Q: The target is a universal stress protein with this sequence: MYRSILVPLDSTPEAERALPHVRTLQAAVGGQVTLLLVAESAETTLAAVAEMFGASGSVRAAIERENTLEAVGQAYLRNVRDDVGKPGWRLLVAEGNPAEAIAEEAVRGGHDLVVMASHARRGLGRLLFGSVADEVIRRGRVPTLVVPDEDDEEE

The starting minibinder is: MKKKKKKKEKKRKKNVIQLLYALVYELEEEAGKKNKKTIKLLYKIVKELQKRDLEIVKIASKKILKIVAKLSGKGKEVVTEEELEEFLEKIKKQ

How does it sit on the target?

A: Every structure and outcome here is predicted; none comes from measurement. The binder's first helix supplies most of the interface. Its L19 rests against target V49 and I63, its Y21 against A75 and Y76, and its E26 and E28 form salt bridges with target R65 and R78. Helix 2 hydrogen-bonds to target S11, E16 and R78, while helix 3 covers target M52 and F53.

Q: We are deciding which designs to keep, so should the binder candidate with E26R and E28R bind worse than the start?

A: Yes, it is predicted to be far worse. Both salt-bridging glutamates are gone, and no reliable pose emerges. The new arginines probably repel target R65 and R78. Only improvements are carried forward, so the start stays.

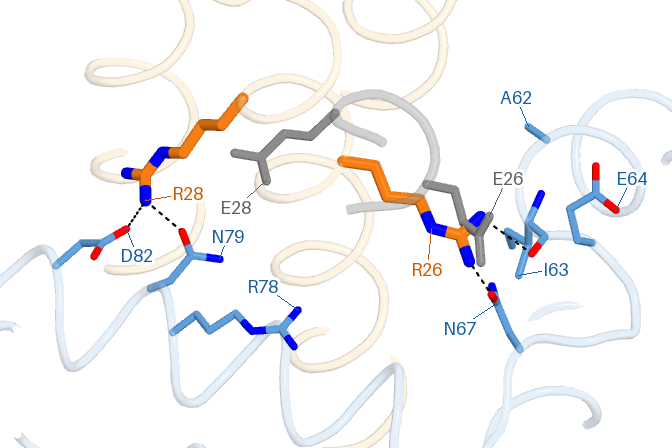
Binder E26R and E28R near target A62, N67 and R78, with old side chains gray, new ones orange and target residues blue. These views use one predicted model apiece and draw its polar contacts as dashes; the description keeps to bonds found in a majority of the models.

Q: Would Q18M bind better or worse than the start?

A: Worse, by prediction. In helix 1, glutamine hydrogen-bonds to target S11 and the E40 backbone. Methionine lies against target S11, V72 and Y76 without those bonds, suggesting that packing cannot replace them.

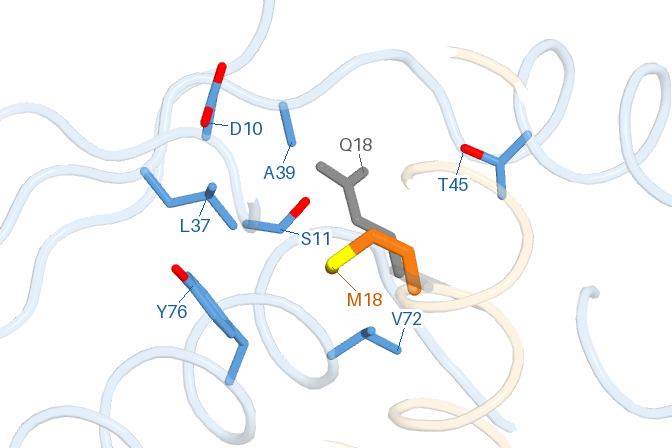
Binder Q18M beside target S11, V72 and Y76.

Q: Is E26K with E28D likely to strengthen binding?

A: No, predicted binding is far weaker, with no dependable pose. Lysine may repel target R65, and the shorter aspartate may fall short of target R78, but their effects cannot be separated.

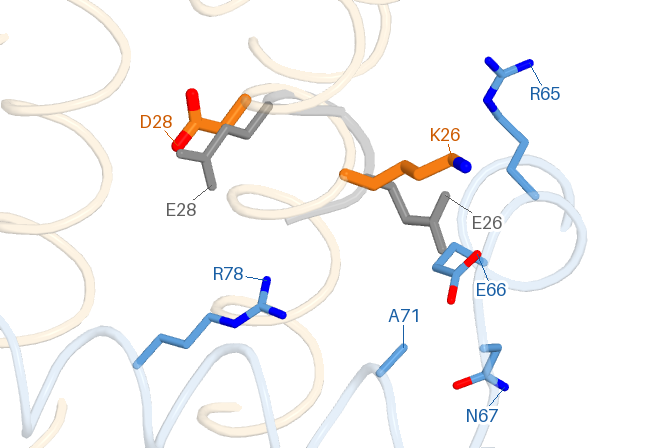
Binder E26K and E28D with target R65 and R78.

Q: Should N15R with Y21A bind worse than the start?

A: Yes, it is expected to be far worse, and its placement is uncertain. In helix 1, N15 touches target A48 and Y21 covers target A75 and Y76. Losing the ring, fitting in a long arginine, or both could be responsible.

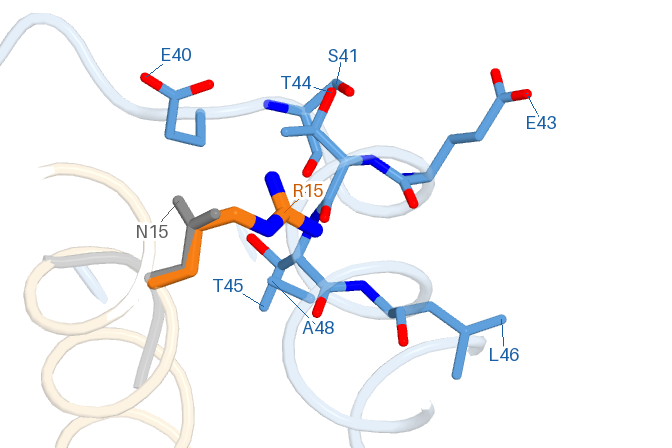
Binder N15R, laid onto the earlier design's pose, near target E40, T45 and A48.

Q: Would K47R bind better or worse?

A: Better, the prediction says. This helix 2 lysine only grazes target E16 and D83. Arginine forms salt bridges with both and lies against target N79 and V80, probably because its broad charged tip can span the two acids. Some contacts elsewhere drop out, including binder R12's bridge to target E51. This candidate becomes the best design so far.

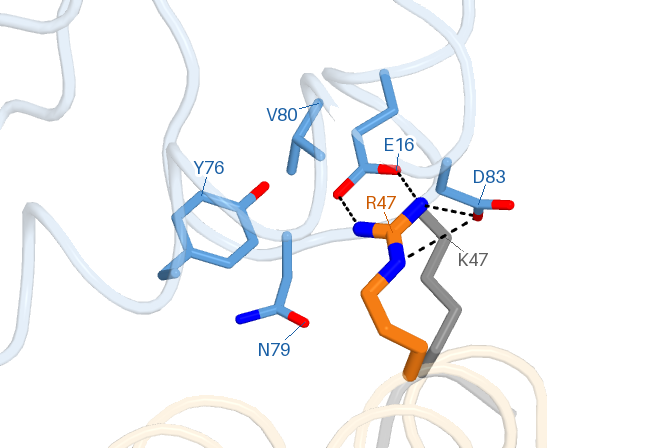
Binder K47R with target E16, N79, V80 and D83.

Q: Is L19F with L23Q likely to strengthen binding?

A: Yes, a gain is predicted, and both helix 1 replacements are kept. Binder L19 touches target V49 and V59 at this stage, whereas phenylalanine reaches T45, L46, V49, A62 and I63. Binder L23 hardly meets the target, but glutamine hydrogen-bonds to target R65 and the A62 backbone. Target R65 also trades binder E26 for E30 and S72. Fuller hydrophobic packing and new polar bonds may both help.

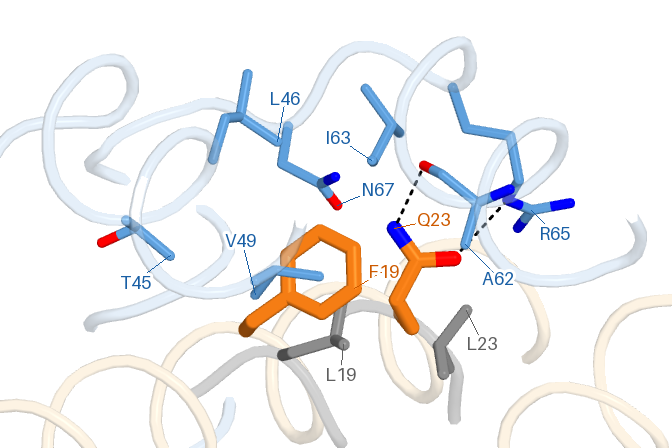
Binder L19F and L23Q among target L46, V49, A62 and R65.

Q: Should R47W bind worse than the best design so far?

A: Yes, it is computed to be worse. Tryptophan leans on target E16 and V80 but forms no salt bridges with E16 and D83. Bulk seems a poor substitute for a well-placed positive charge, so arginine stays.

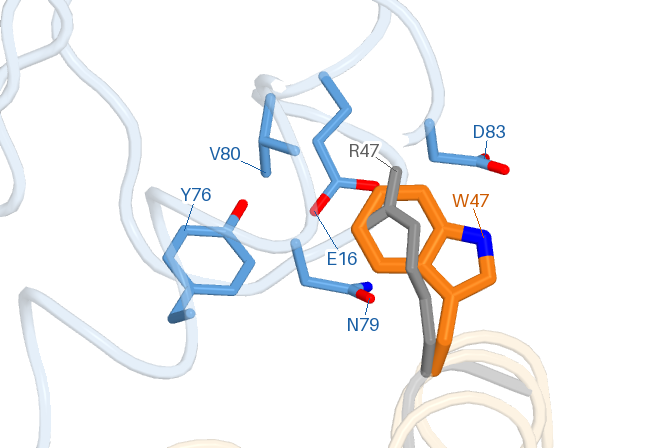
Binder R47W near target E16, V80 and D83.

Q: Would K6R with Y25F bind better or worse?

A: Neither; predicted binding is about the same, so they are not kept. Binder position 6 goes from brushing target E153 to no lasting contact. Further along helix 1, phenylalanine retains tyrosine's packing against target A71, Q74 and A75, so the hydroxyl looks dispensable.

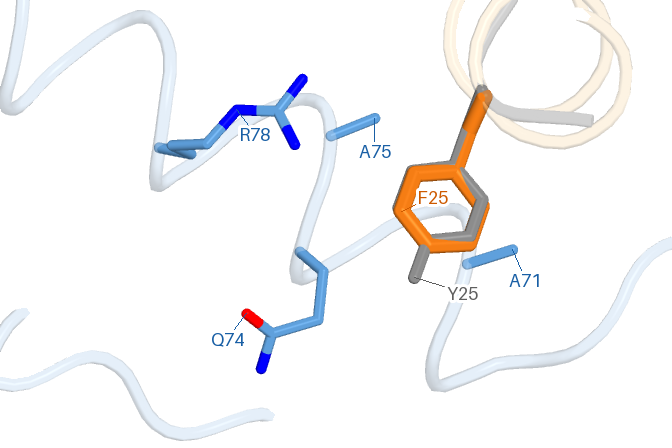
Binder Y25F beside target A71, Q74 and A75.

Q: Is I17A likely to strengthen binding?

A: No, it is predicted to weaken it. This helix 1 isoleucine only skims target S11, and alanine has no steady partner, so direct contacts explain little. The effect may be indirect, since binder K11 loses a salt bridge to target E40, and binder Q50 a hydrogen bond to target E16.

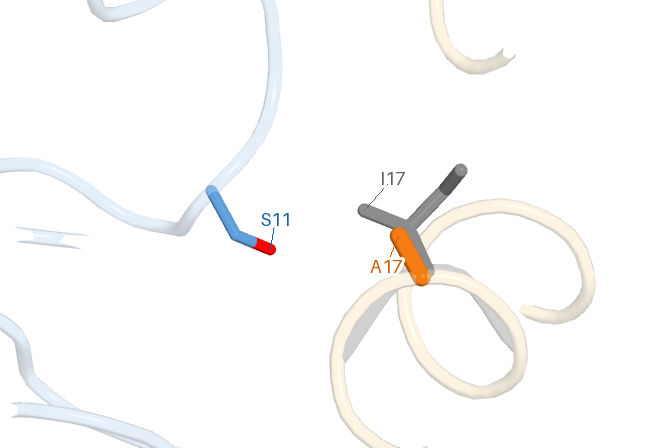
Binder I17A near target S11.

Q: Should N15Y with E26H bind worse than the best design so far?

A: No, about the same is expected. Tyrosine gives up asparagine's hydrogen bond to target T45 and adds packing against E40 and T44. Histidine meets target R65 and bonds to the E66 backbone, where glutamate now makes only glancing contact. Binder K11, K14 and Q18 lose polar contacts, perhaps cancelling these gains.

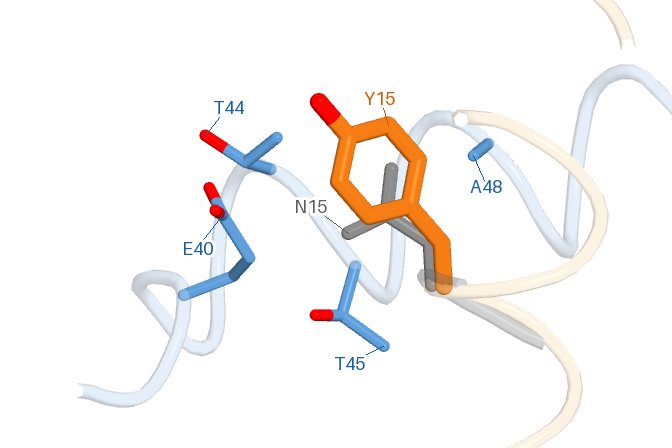
Binder N15Y with target E40, T44, T45 and A48.

Q: Would Q94A bind better or worse?

A: Neither; the prediction is essentially unchanged. At the binder's C-terminus, neither side chain stays in contact with the target.

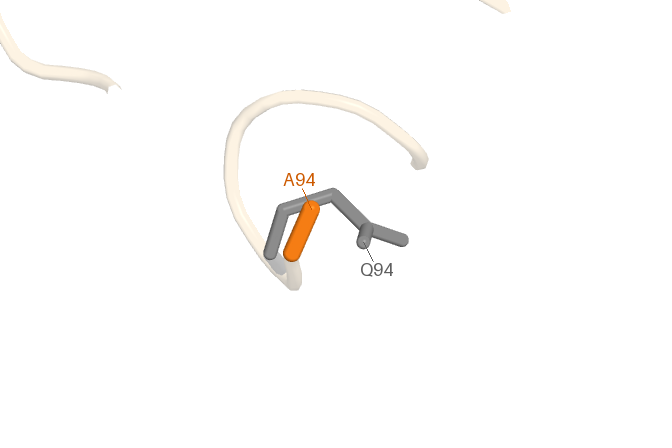
Binder Q94A, with no target residue close enough to draw.

Q: Is Q23N with E30I likely to strengthen binding?

A: No, the pair is predicted to be neutral. The shorter asparagine keeps the hydrogen bond to target R65 but loses A62. Isoleucine, also in helix 1, removes a salt bridge to target R65. Those lost contacts appear dispensable here.

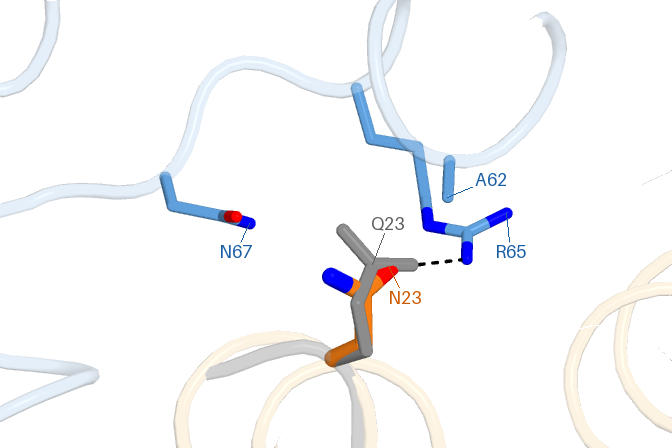
Binder Q23N near target A62, R65 and N67.

Q: Should A22G with K74G bind worse than the best design so far?

A: No, it is predicted to bind better, and both are carried forward. In helix 1, alanine presses against target N67, while glycine scarcely touches it, and the binder's F19 backbone gains a hydrogen bond to that asparagine. Removing the methyl may make room for it. Binder position 74 lies in a loop, without steady target contact before or after, but neither replacement can be credited alone.

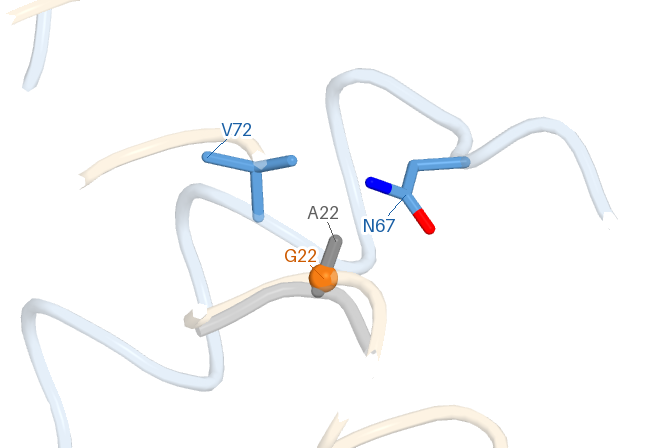
Binder A22G beside target N67 and V72.

Q: Would N15L bind better or worse than that design?

A: Neither; modelled binding is similar. Leucine keeps asparagine's contact with target T45 and A48 and adds E40 and T44. Binder K14 and Q18 shift their polar bonds from target E40 to D10, which looks like an even trade.

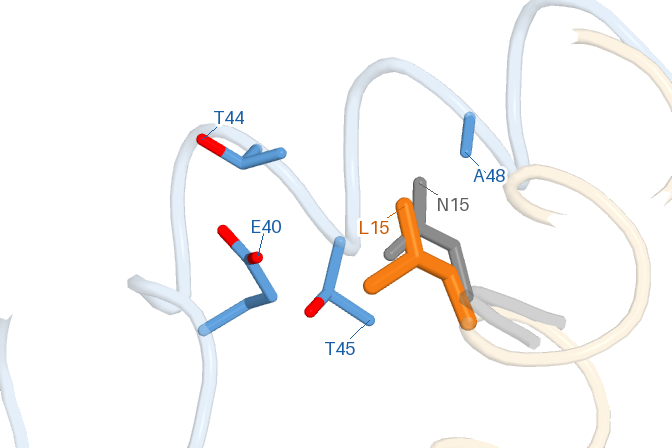
Binder N15L with target E40, T44, T45 and A48.

Q: Is R47E with K58R likely to strengthen binding?

A: No, a large loss is predicted, and no trustworthy pose appears. Glutamate probably repels target E16 and D83, the acids that arginine bridges. The helix 3 replacement changes a lysine lying against target M52 and F53, and may contribute too.

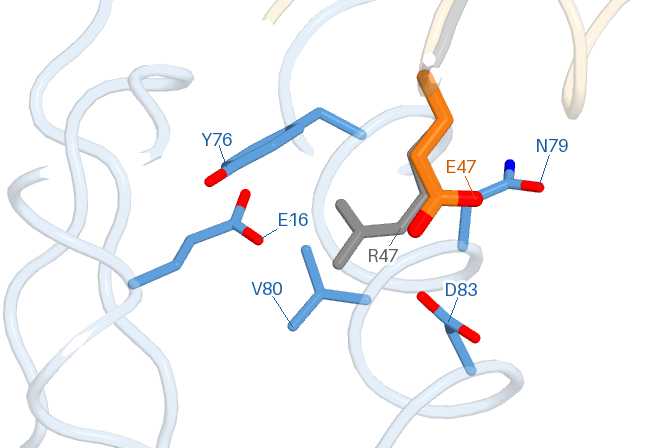
Binder R47E, laid onto the earlier design's pose, near target E16 and D83.

Q: Should A69N bind worse than the best design so far?

A: No, it is expected to bind about equally. In helix 3, alanine touches target S58, and asparagine adds hydrogen bonds to that residue's backbone and to target R65. Binder F19 loses its contacts with target N67, possibly offsetting them.

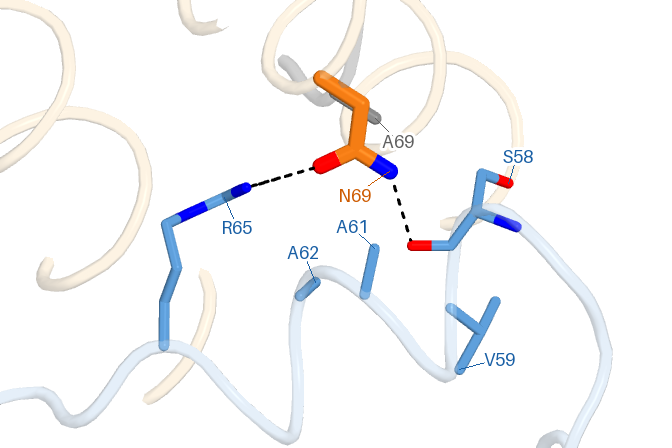
Binder A69N near target S58 and R65.

Q: Would K14I with A69N bind better or worse?

A: Neither; the predicted result is about the same. In helix 1, isoleucine keeps lysine's packing against target T12 and E40 but loses the E40 salt bridge and the contact with D10. Asparagine again bonds to target R65, and binder R12 regains its bridge to target E51, so the changes may balance.

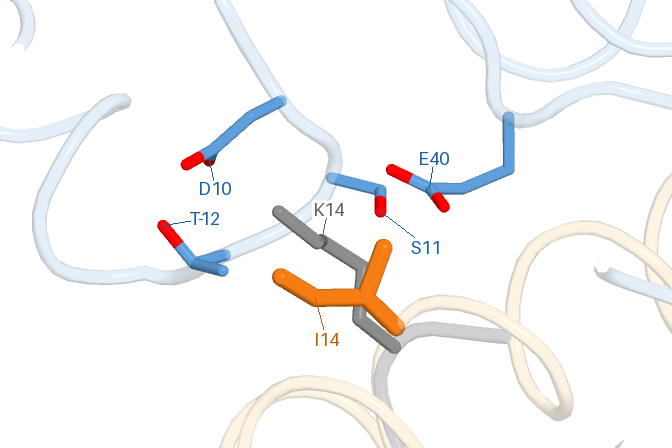
Binder K14I beside target D10, T12 and E40.

Q: Is F19Y with Y21Q likely to strengthen binding?

A: No, it is predicted to weaken it greatly. Binder Y19 retains much of phenylalanine's packing and bonds to the backbones of target A62 and R65. Binder Q21 keeps target Y76 but loses A75 and N79. The cost could come from losing the ring at 21, putting a hydroxyl into largely nonpolar surroundings at 19, or both.

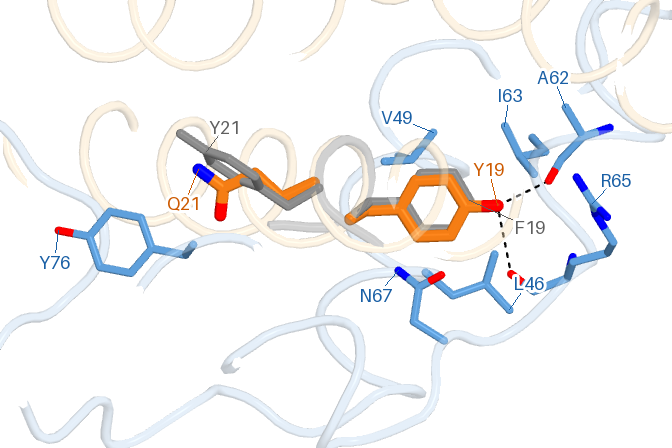
Binder F19Y and Y21Q among target L46, V49, A62, R65 and Y76.

Q: Which design is best overall?

A: The one carrying L19F, A22G, L23Q, K47R and K74G, which is predicted to bind far better than the start, with a confidently modelled interface: MKKKKKKKEKKRKKNVIQFLYGQVYELEEEAGKKNKKTIKLLYKIVRELQKRDLEIVKIASKKILKIVAKLSGGGKEVVTEEELEEFLEKIKKQ

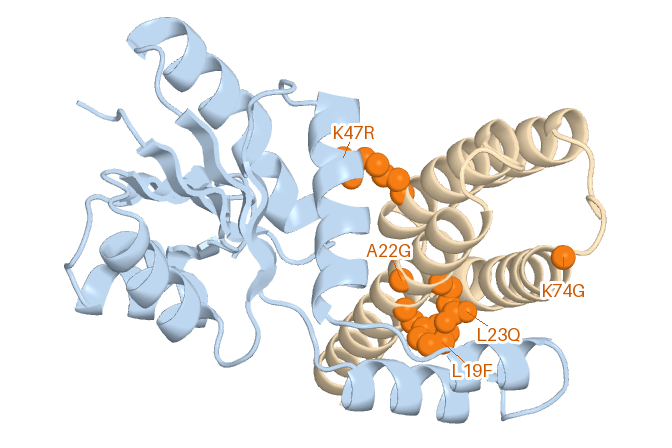
The final complex, with the target pale blue, the binder pale orange and side chains that differ from the start as orange spheres.

Q: What does this target want from a binder?

A: The predictions most clearly favor arginine at binder position 47, between target E16 and D83, a hydrogen-bonding glutamine at 18, and isoleucine over alanine at 17. From paired replacements, they favor phenylalanine at 19 against target L46 and V49, an amide at 23, and glycine at 22 beside target N67, together with glycine at 74. Binder rings at 21, 25 and 43 cover the surface around target A75, while helix 3 covers target M52 and F53.

They disfavor an acid or tryptophan at binder position 47 and, with less certain attribution, positive charges at 26 and 28 or loss of the ring at 21. Extra contacts at 15 or 69 bring no predicted gain, so a new contact is best weighed against what is lost elsewhere.